User: Which surface of the target does this nanobody cover? The target is ribosomal RNA small subunit methyltransferase D, from the Terrabacteria group.

Target sequence: MTRIVAGVAGGRRLRVPPAGTRPTSDRVREALFSMLCARMDFDGIRVLDLYAGSGALGLEALSRGASHALLVESDRKAAAVVRGNIADLGLPGAELRPGTVSSVLSTPPAEPYDLVLSDPPYALDAIQITADLTALTTNNWLYPDALVVVERATRSPETTWPPGFSPQRTRRYGETRIESADYEPR

Starting nanobody: QVQLQESGGGLVQAGGSLRLSCAASGTTFRLQRFGWYRQAPGKERELVASISRLGSTNYADSVKGRFTISRDNAKNTVYLQMNSLKPEDTAVYYCAVLAFSLGTNSYEPLYWGQGTQVTVSS

Computed backbone of the complex, before any changes:
Amino acid sequence: MTRIVAGVAGGRRLRVPPAGTRPTSDRVREALFSMLCARMDFDGIRVLDLYAGSGALGLEALSRGASHALLVESDRKAAAVVRGNIADLGLPGAELRPGTVSSVLSTPPAEPYDLVLSDPPYALDAIQITADLTALTTNNWLYPDALVVVERATRSPETTWPPGFSPQRTRRYGETRIESADYEPR
Amino acid sequence: QVQLQESGGGLVQAGGSLRLSCAASGTTFRLQRFGWYRQAPGKERELVASISRLGSTNYADSVKGRFTISRDNAKNTVYLQMNSLKPEDTAVYYCAVLAFSLGTNSYEPLYWGQGTQVTVSS
Repeated sequence: MTRIVAGVAGGRRLRVPPAGTRPTSDRVREALFSMLCARMDFDGIRVLDLYAGSGALGLEALSRGASHALLVESDRKAAAVVRGNIADLGLPGAELRPGTVSSVLSTPPAEPYDLVLSDPPYALDAIQITADLTALTTNNWLYPDALVVVERATRSPETTWPPGFSPQRTRRYGETRIESADYEPR
Repeated sequence: QVQLQESGGGLVQAGGSLRLSCAASGTTFRLQRFGWYRQAPGKERELVASISRLGSTNYADSVKGRFTISRDNAKNTVYLQMNSLKPEDTAVYYCAVLAFSLGTNSYEPLYWGQGTQVTVSS
């Protein structure tokens, strides 16, 4: 089932929401974090987990050394699952933010983020994904050199990166596509 | 690609000091963890010191109190200050980018420099 892959909580199982759970999530998350660990040291980073679902991405980052993970989830059942997973794991720095991604991103944060992990529902319009990315830059959600990762279905339209992002090589893992970009402010 | 260039090695008398430098390019320096390794003739390469992106350090027991690792994010450079050098410190010193490896559940060298020779005479 779904579990934390590595770090202080490695091997711990996660509760998953009734809908939206994919059997390959552990494999994709393992591959994603292998890529991320080659790009950055997780010691003390701040992580923004958009469309958090079970919280698996943000909680994985905390297990690997992140100091803070903001887990954004609008669905009440999924948010309850995230709350339960936070309580079960006891990882310092986990914060559930109930609400839509657009609503949360409309207000600047107290402090920017080093890593953004976005796993939107496959049905979400590509225009909204670009709007989320734009809000990250316009509302000061990102440190310079922050890495932004978007997980999509392989068949989904490619992400349109707004100005300020430097896209990296796209990675494919079966039915999942991982797109990423570095934030390079002017 | 990621390139690491060491400098500052040489011949020094026991009790002396050297400062090694490692210039990094092809990566976002401030986000990386670095280490200094050394390899004496006929021995395995061993970790000497490491430094996290936030500046947290670790040292091999054999060098604690004598060696100091540091980083300068503005210059994309990692340093190893080596004081009170002993003949047993003689080795090729390598700079490395360290990445967390899922397979070993630990930080492992991912990219290496070419190395710089340090020779400590008695």

Expert: It mainly covers a helix end and the following loop, from target Cys37 to Ile45, plus a neighbouring patch around Asp145. Aspartates make much of this surface acidic. Numbering is sequential along each chain, with no antibody scheme. All structures and outcomes here come from computer prediction, not from laboratory measurement.

User: With the starting nanobody as the baseline, what does serine in place of Leu110 do?

Expert: It is predicted to impair binding. Leu110, in CDR3, rests against target Ala38. The candidate has no reliable pose, but a small polar serine probably gives up that hydrophobic contact.

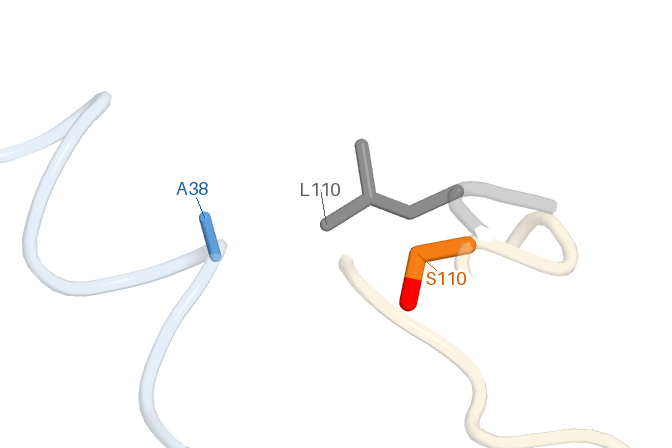
Serine in place of Leu110 near target Ala38, with the old side chain gray, the new one orange and target residues blue. Throughout, dashed lines are the polar contacts of just the one model drawn; the discussion ignores those that don't recur across predictions.

User: And glutamate in place of Gln32?

Expert: The prediction is impaired binding. Gln32, in CDR1, hydrogen-bonds to the backbone of target Arg39. Glutamate's placement is uncertain, but it lacks the amide's donor group and brings negative charge to an acidic surface.

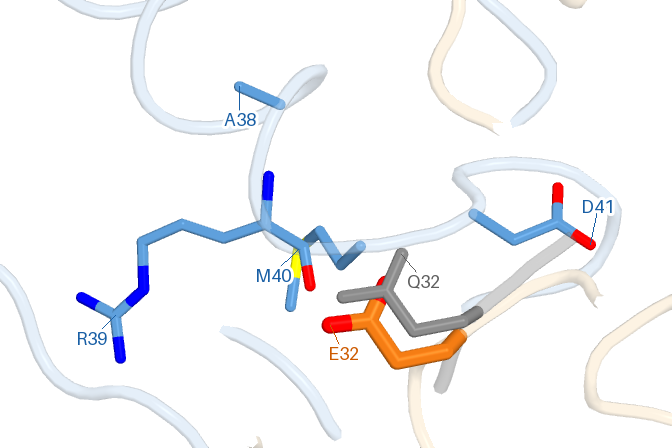
Glutamate in place of Gln32, with target Ala38 through Asp41.

User: What about leucine in place of Ala99?

Expert: This mutation is predicted to impair binding. Ala99, in CDR3, only grazes target Cys37 and Ala38. No dependable pose emerges with leucine, which may be too large for the space.

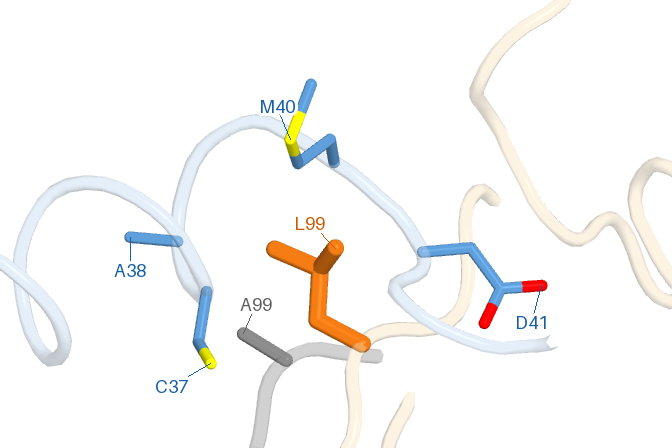
Leucine in place of Ala99, with target Cys37, Ala38, Met40 and Asp41.

User: How does glutamate in place of Leu31 fare?

Expert: It is predicted to impair binding severely. Leu31, in CDR1, lies against target Met40, and its backbone hydrogen-bonds to that of target Asp41. The new contacts are unknown, but burying a charge against methionine is probably costly.

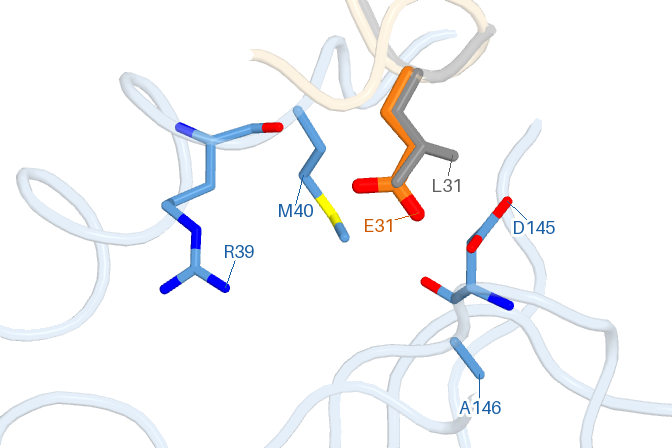
Glutamate in place of Leu31, overlaid on the baseline pose, with target Arg39, Met40, Asp145 and Ala146.

User: Histidine in place of Leu54?

Expert: Predicted binding is impaired. Leu54, in CDR2, sits against target Asp43 and Gly44. The candidate cannot be placed with confidence; perhaps a rigid ring fits poorly against this loop.

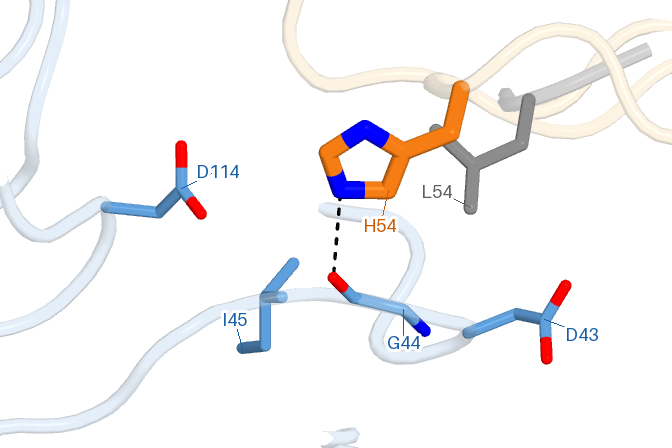
Histidine in place of Leu54, with target Asp43, Gly44, Ile45 and Asp114.

User: What happens with phenylalanine in place of Leu110?

Expert: It is predicted to impair binding, and no trustworthy pose shows whether the contact with target Ala38 survives. Taken with serine, this suggests that both size and hydrophobicity matter here.

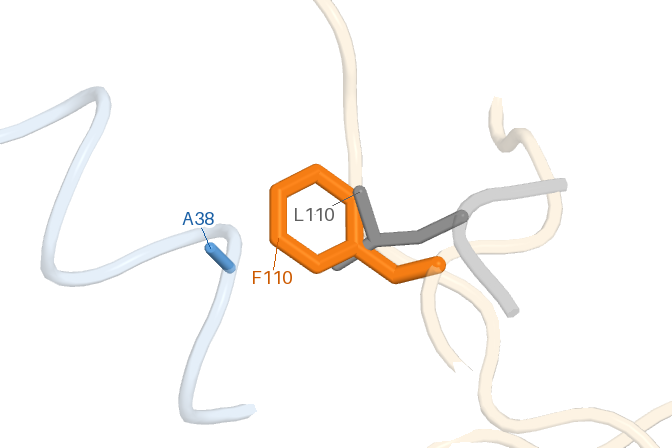
Phenylalanine in place of Leu110, beside target Ala38.

User: And asparagine in place of Arg33?

Expert: Binding is expected to be impaired. Arg33, in CDR1, lies against target Asp41 and forms a salt bridge with it. The new arrangement is unresolved, but neutral asparagine cannot supply that charge pairing.

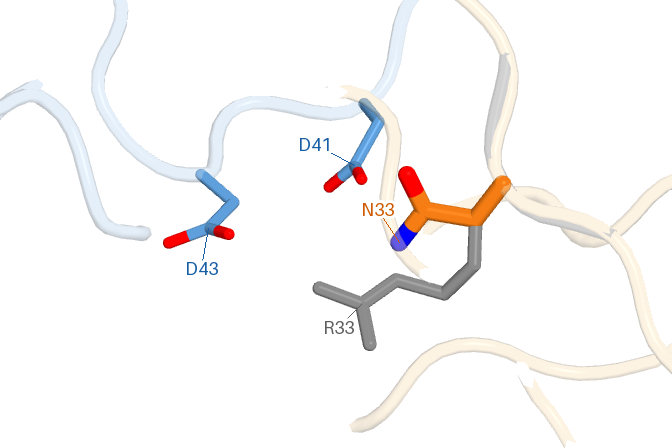
Asparagine in place of Arg33, overlaid on the baseline pose, with target Asp41 and Asp43.

User: What about threonine in place of Arg33?

Expert: This is predicted to impair binding greatly. Threonine also cannot form the salt bridge with target Asp41, the likely cost in both candidates. Without a reliable pose, the larger drop is unexplained.

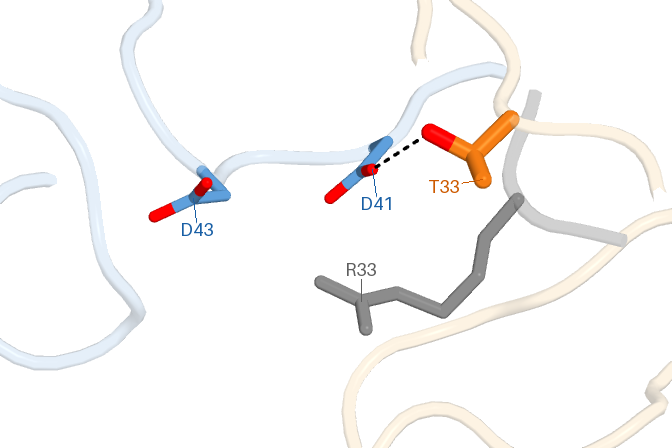
Threonine in place of Arg33, with target Asp41 and Asp43.

User: How about phenylalanine in place of Leu102?

Expert: Predicted binding is about unchanged, so the baseline stays. Leu102, in CDR3, touches target Val5, Ala6 and Glu30, whereas phenylalanine touches Ala6, Gly7 and Arg64. Target Asp43 gains a salt bridge with binder Arg33 but loses its contacts with binder Ser52. These exchanges may cancel out.

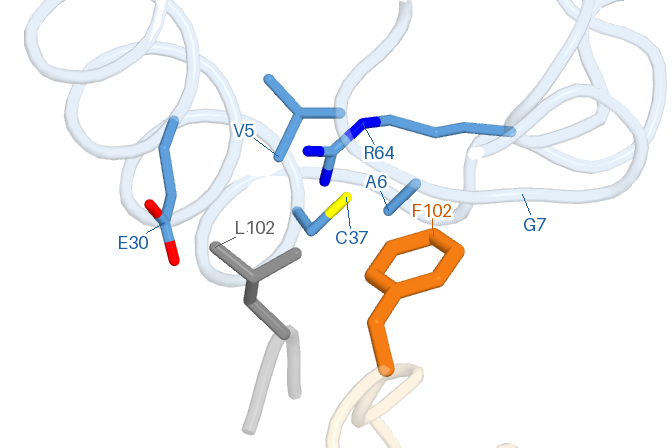
Phenylalanine in place of Leu102, with target Val5, Ala6, Gly7, Glu30 and Arg64.

User: Tyrosine in place of Arg30?

Expert: The mutation is predicted to impair binding. Arg30, in CDR1, hydrogen-bonds to the backbone of target Pro144 and forms a salt bridge with target Asp145. Tyrosine's position is uncertain, but losing the positive charge is a plausible cause.

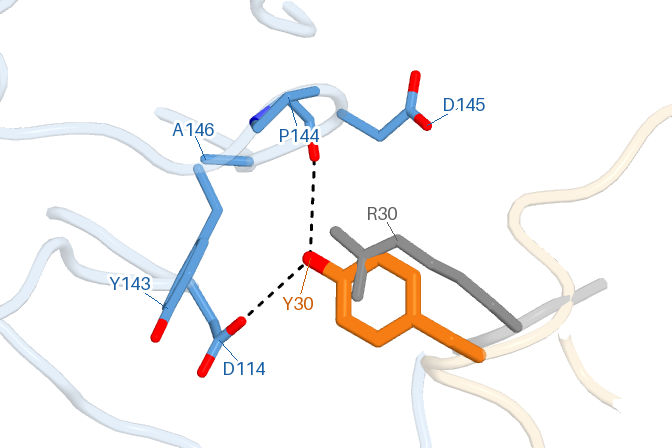
Tyrosine in place of Arg30, with target Asp114 and Tyr143 through Ala146.

User: What does asparagine in place of Leu54 do?

Expert: It is predicted to improve binding, and this candidate becomes the baseline. Leucine touches target Asp43 and Gly44, while asparagine touches just Asp43. Binder Tyr107 also loses its hydrogen bond to target Asp41. The contacts do not explain the gain, though a compact polar side chain may suit this loop.

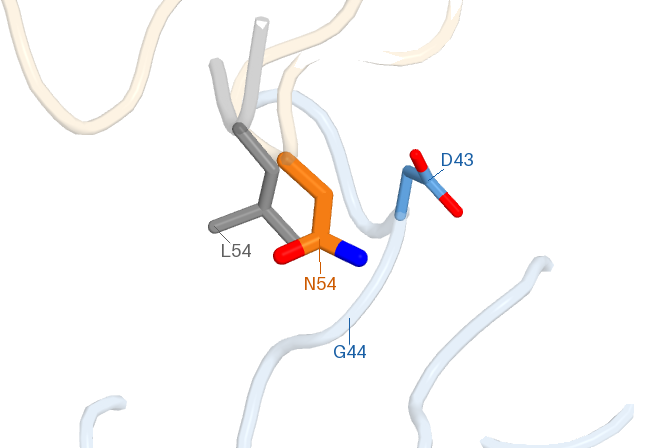
Asparagine in place of Leu54, with target Asp43 and Gly44.

User: And arginine in place of Gln32?

Expert: Predicted binding improves greatly, so Arg32 joins Asn54 in the baseline. Glutamine hydrogen-bonds to the backbone of target Arg39; arginine instead bonds to that of target Ala38 and lies along Arg39. Binder Ser56 gains a hydrogen bond to target Asp43, while binder Arg53 loses its salt bridge with target Asp114 and binder Leu102 eases off target Ala6. A long, positive donor may suit the backbone carbonyls at this helix end, consistent with glutamate's result.

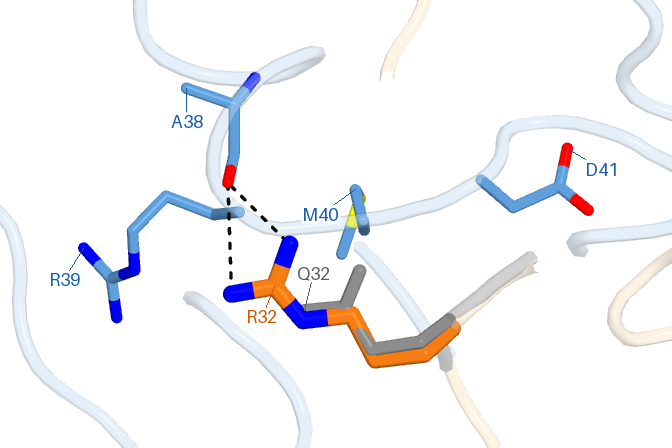
Arginine in place of Gln32, with target Ala38 through Asp41.

User: What about tyrosine in place of Ser52?

Expert: It is predicted to impair binding sharply. Ser52, in CDR2, nestles against target Asp43 and hydrogen-bonds to it. Tyrosine yields no dependable pose; its ring probably cannot fit where serine does.

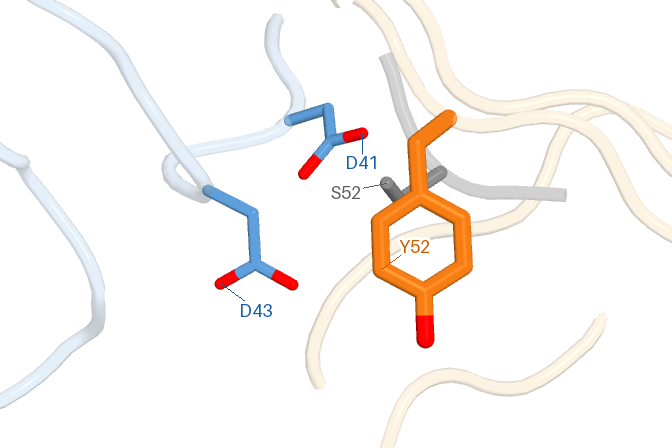
Tyrosine in place of Ser52, with target Asp41 and Asp43.

User: Arginine in place of Asn54?

Expert: A large impairment of binding is predicted. In this baseline, Asn54 touches target Asp43 and Gly44. Arginine touches Gly44 and hydrogen-bonds to its backbone, and binder Arg53 regains its salt bridge with target Asp114. However, target Asp43 loses both its contact with this position and its hydrogen bond from binder Ser56, which may outweigh those gains.

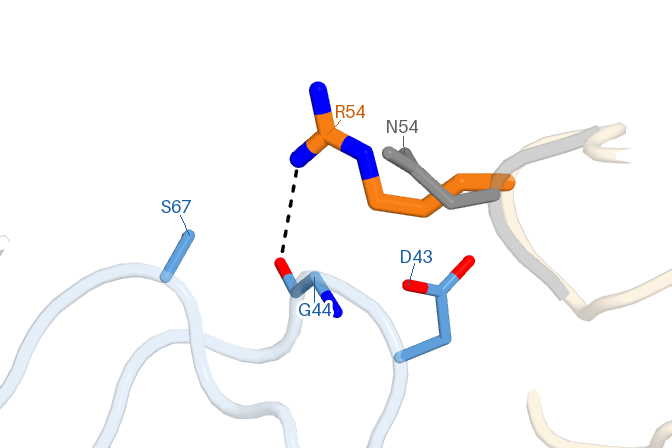
Arginine in place of Asn54, with target Asp43, Gly44 and Ser67.

User: How does threonine in place of Ala99 fare?

Expert: It is predicted to impair binding heavily. Alanine just brushes target Cys37 and Ala38, and the candidate cannot be positioned reliably. Threonine and leucine are both larger than alanine, suggesting that room here is limited.

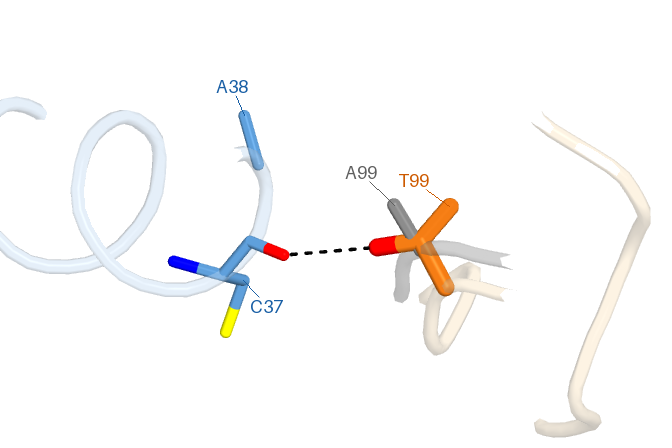
Threonine in place of Ala99, with target Cys37 and Ala38.

User: And serine in place of Thr28?

Expert: This is predicted to improve binding, and Ser28 enters the baseline. Either residue at this CDR1 position touches target Asp145. Binder Arg30 now reaches target Tyr143 and binder Leu31 reaches target Asp145, although binder Arg32 comes close to the like charge of target Arg39. Removing a methyl group may let CDR1 settle closer.

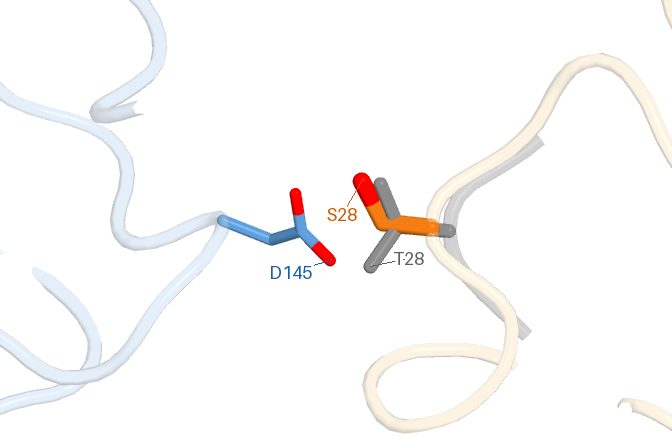
Serine in place of Thr28, beside target Asp145.

User: What does aspartate in place of Leu102 do?

Expert: It leaves predicted binding essentially level and is not carried forward. Leu102 now only skims target Val5, Ala6 and Glu30. Aspartate forms a salt bridge with target Arg64 but sits near the negative Glu30, so attraction and repulsion may balance. The close approach of charges between binder Arg32 and target Arg39 also disappears.

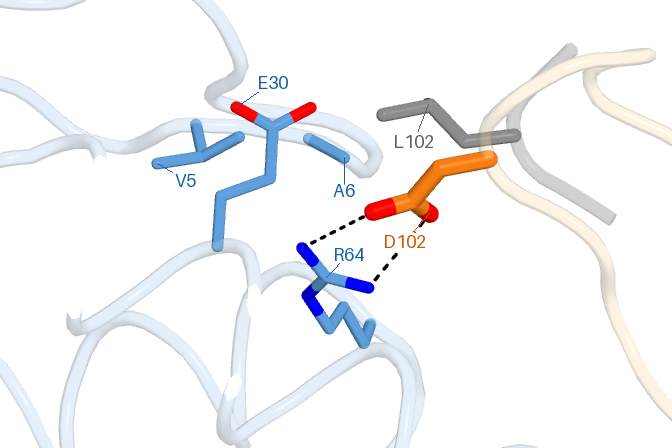
Aspartate in place of Leu102, with target Val5, Ala6, Glu30 and Arg64.

User: Which design comes out best overall?

Expert: The one with serine in place of Thr28, arginine in place of Gln32 and asparagine in place of Leu54. Together they are predicted to improve binding greatly over the start, with a confidently modelled interface.

Final nanobody: QVQLQESGGGLVQAGGSLRLSCAASGTSFRLRRFGWYRQAPGKERELVASISRNGSTNYADSVKGRFTISRDNAKNTVYLQMNSLKPEDTAVYYCAVLAFSLGTNSYEPLYWGQGTQVTVSS

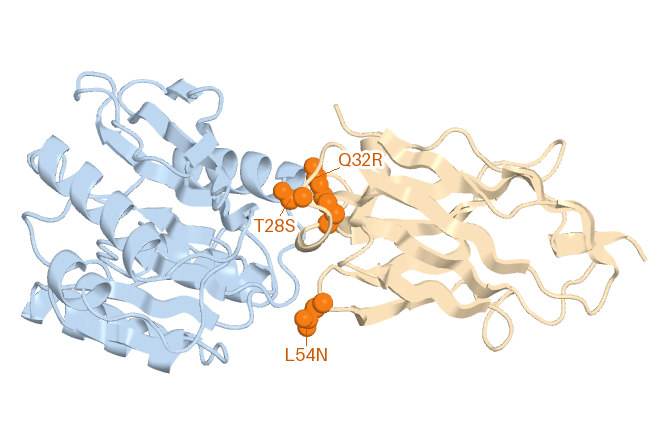
The whole final complex, with the target pale blue, the binder pale orange and its changed side chains Ser28, Arg32 and Asn54 as orange spheres.

User: So what does this target want from a binder?

Expert: The predictions favor an interface carried by CDR1 and CDR2. In CDR1, they favor arginines at 30 and 33, which end up paired with target Asp114 and Asp41, leucine at 31 against target Met40, arginine at 32 bonding to the helix backbone, and a small serine at 28. In CDR2, compact polar Ser52 and Asn54 suit target Asp43, while binder Arg53, never varied, holds the target loop's backbone.

In CDR3, they favor alanine at 99 and leucine at 110 beside the target helix, while position 102 tolerates both phenylalanine and aspartate. They disfavor glutamate at 31 or 32, losing the positive charge at 30 or 33, and extra bulk at 52, 54, 99 or 110. Even on this acidic surface, arginine's predicted effect depends on where it sits: it helps at 32 and harms at 54.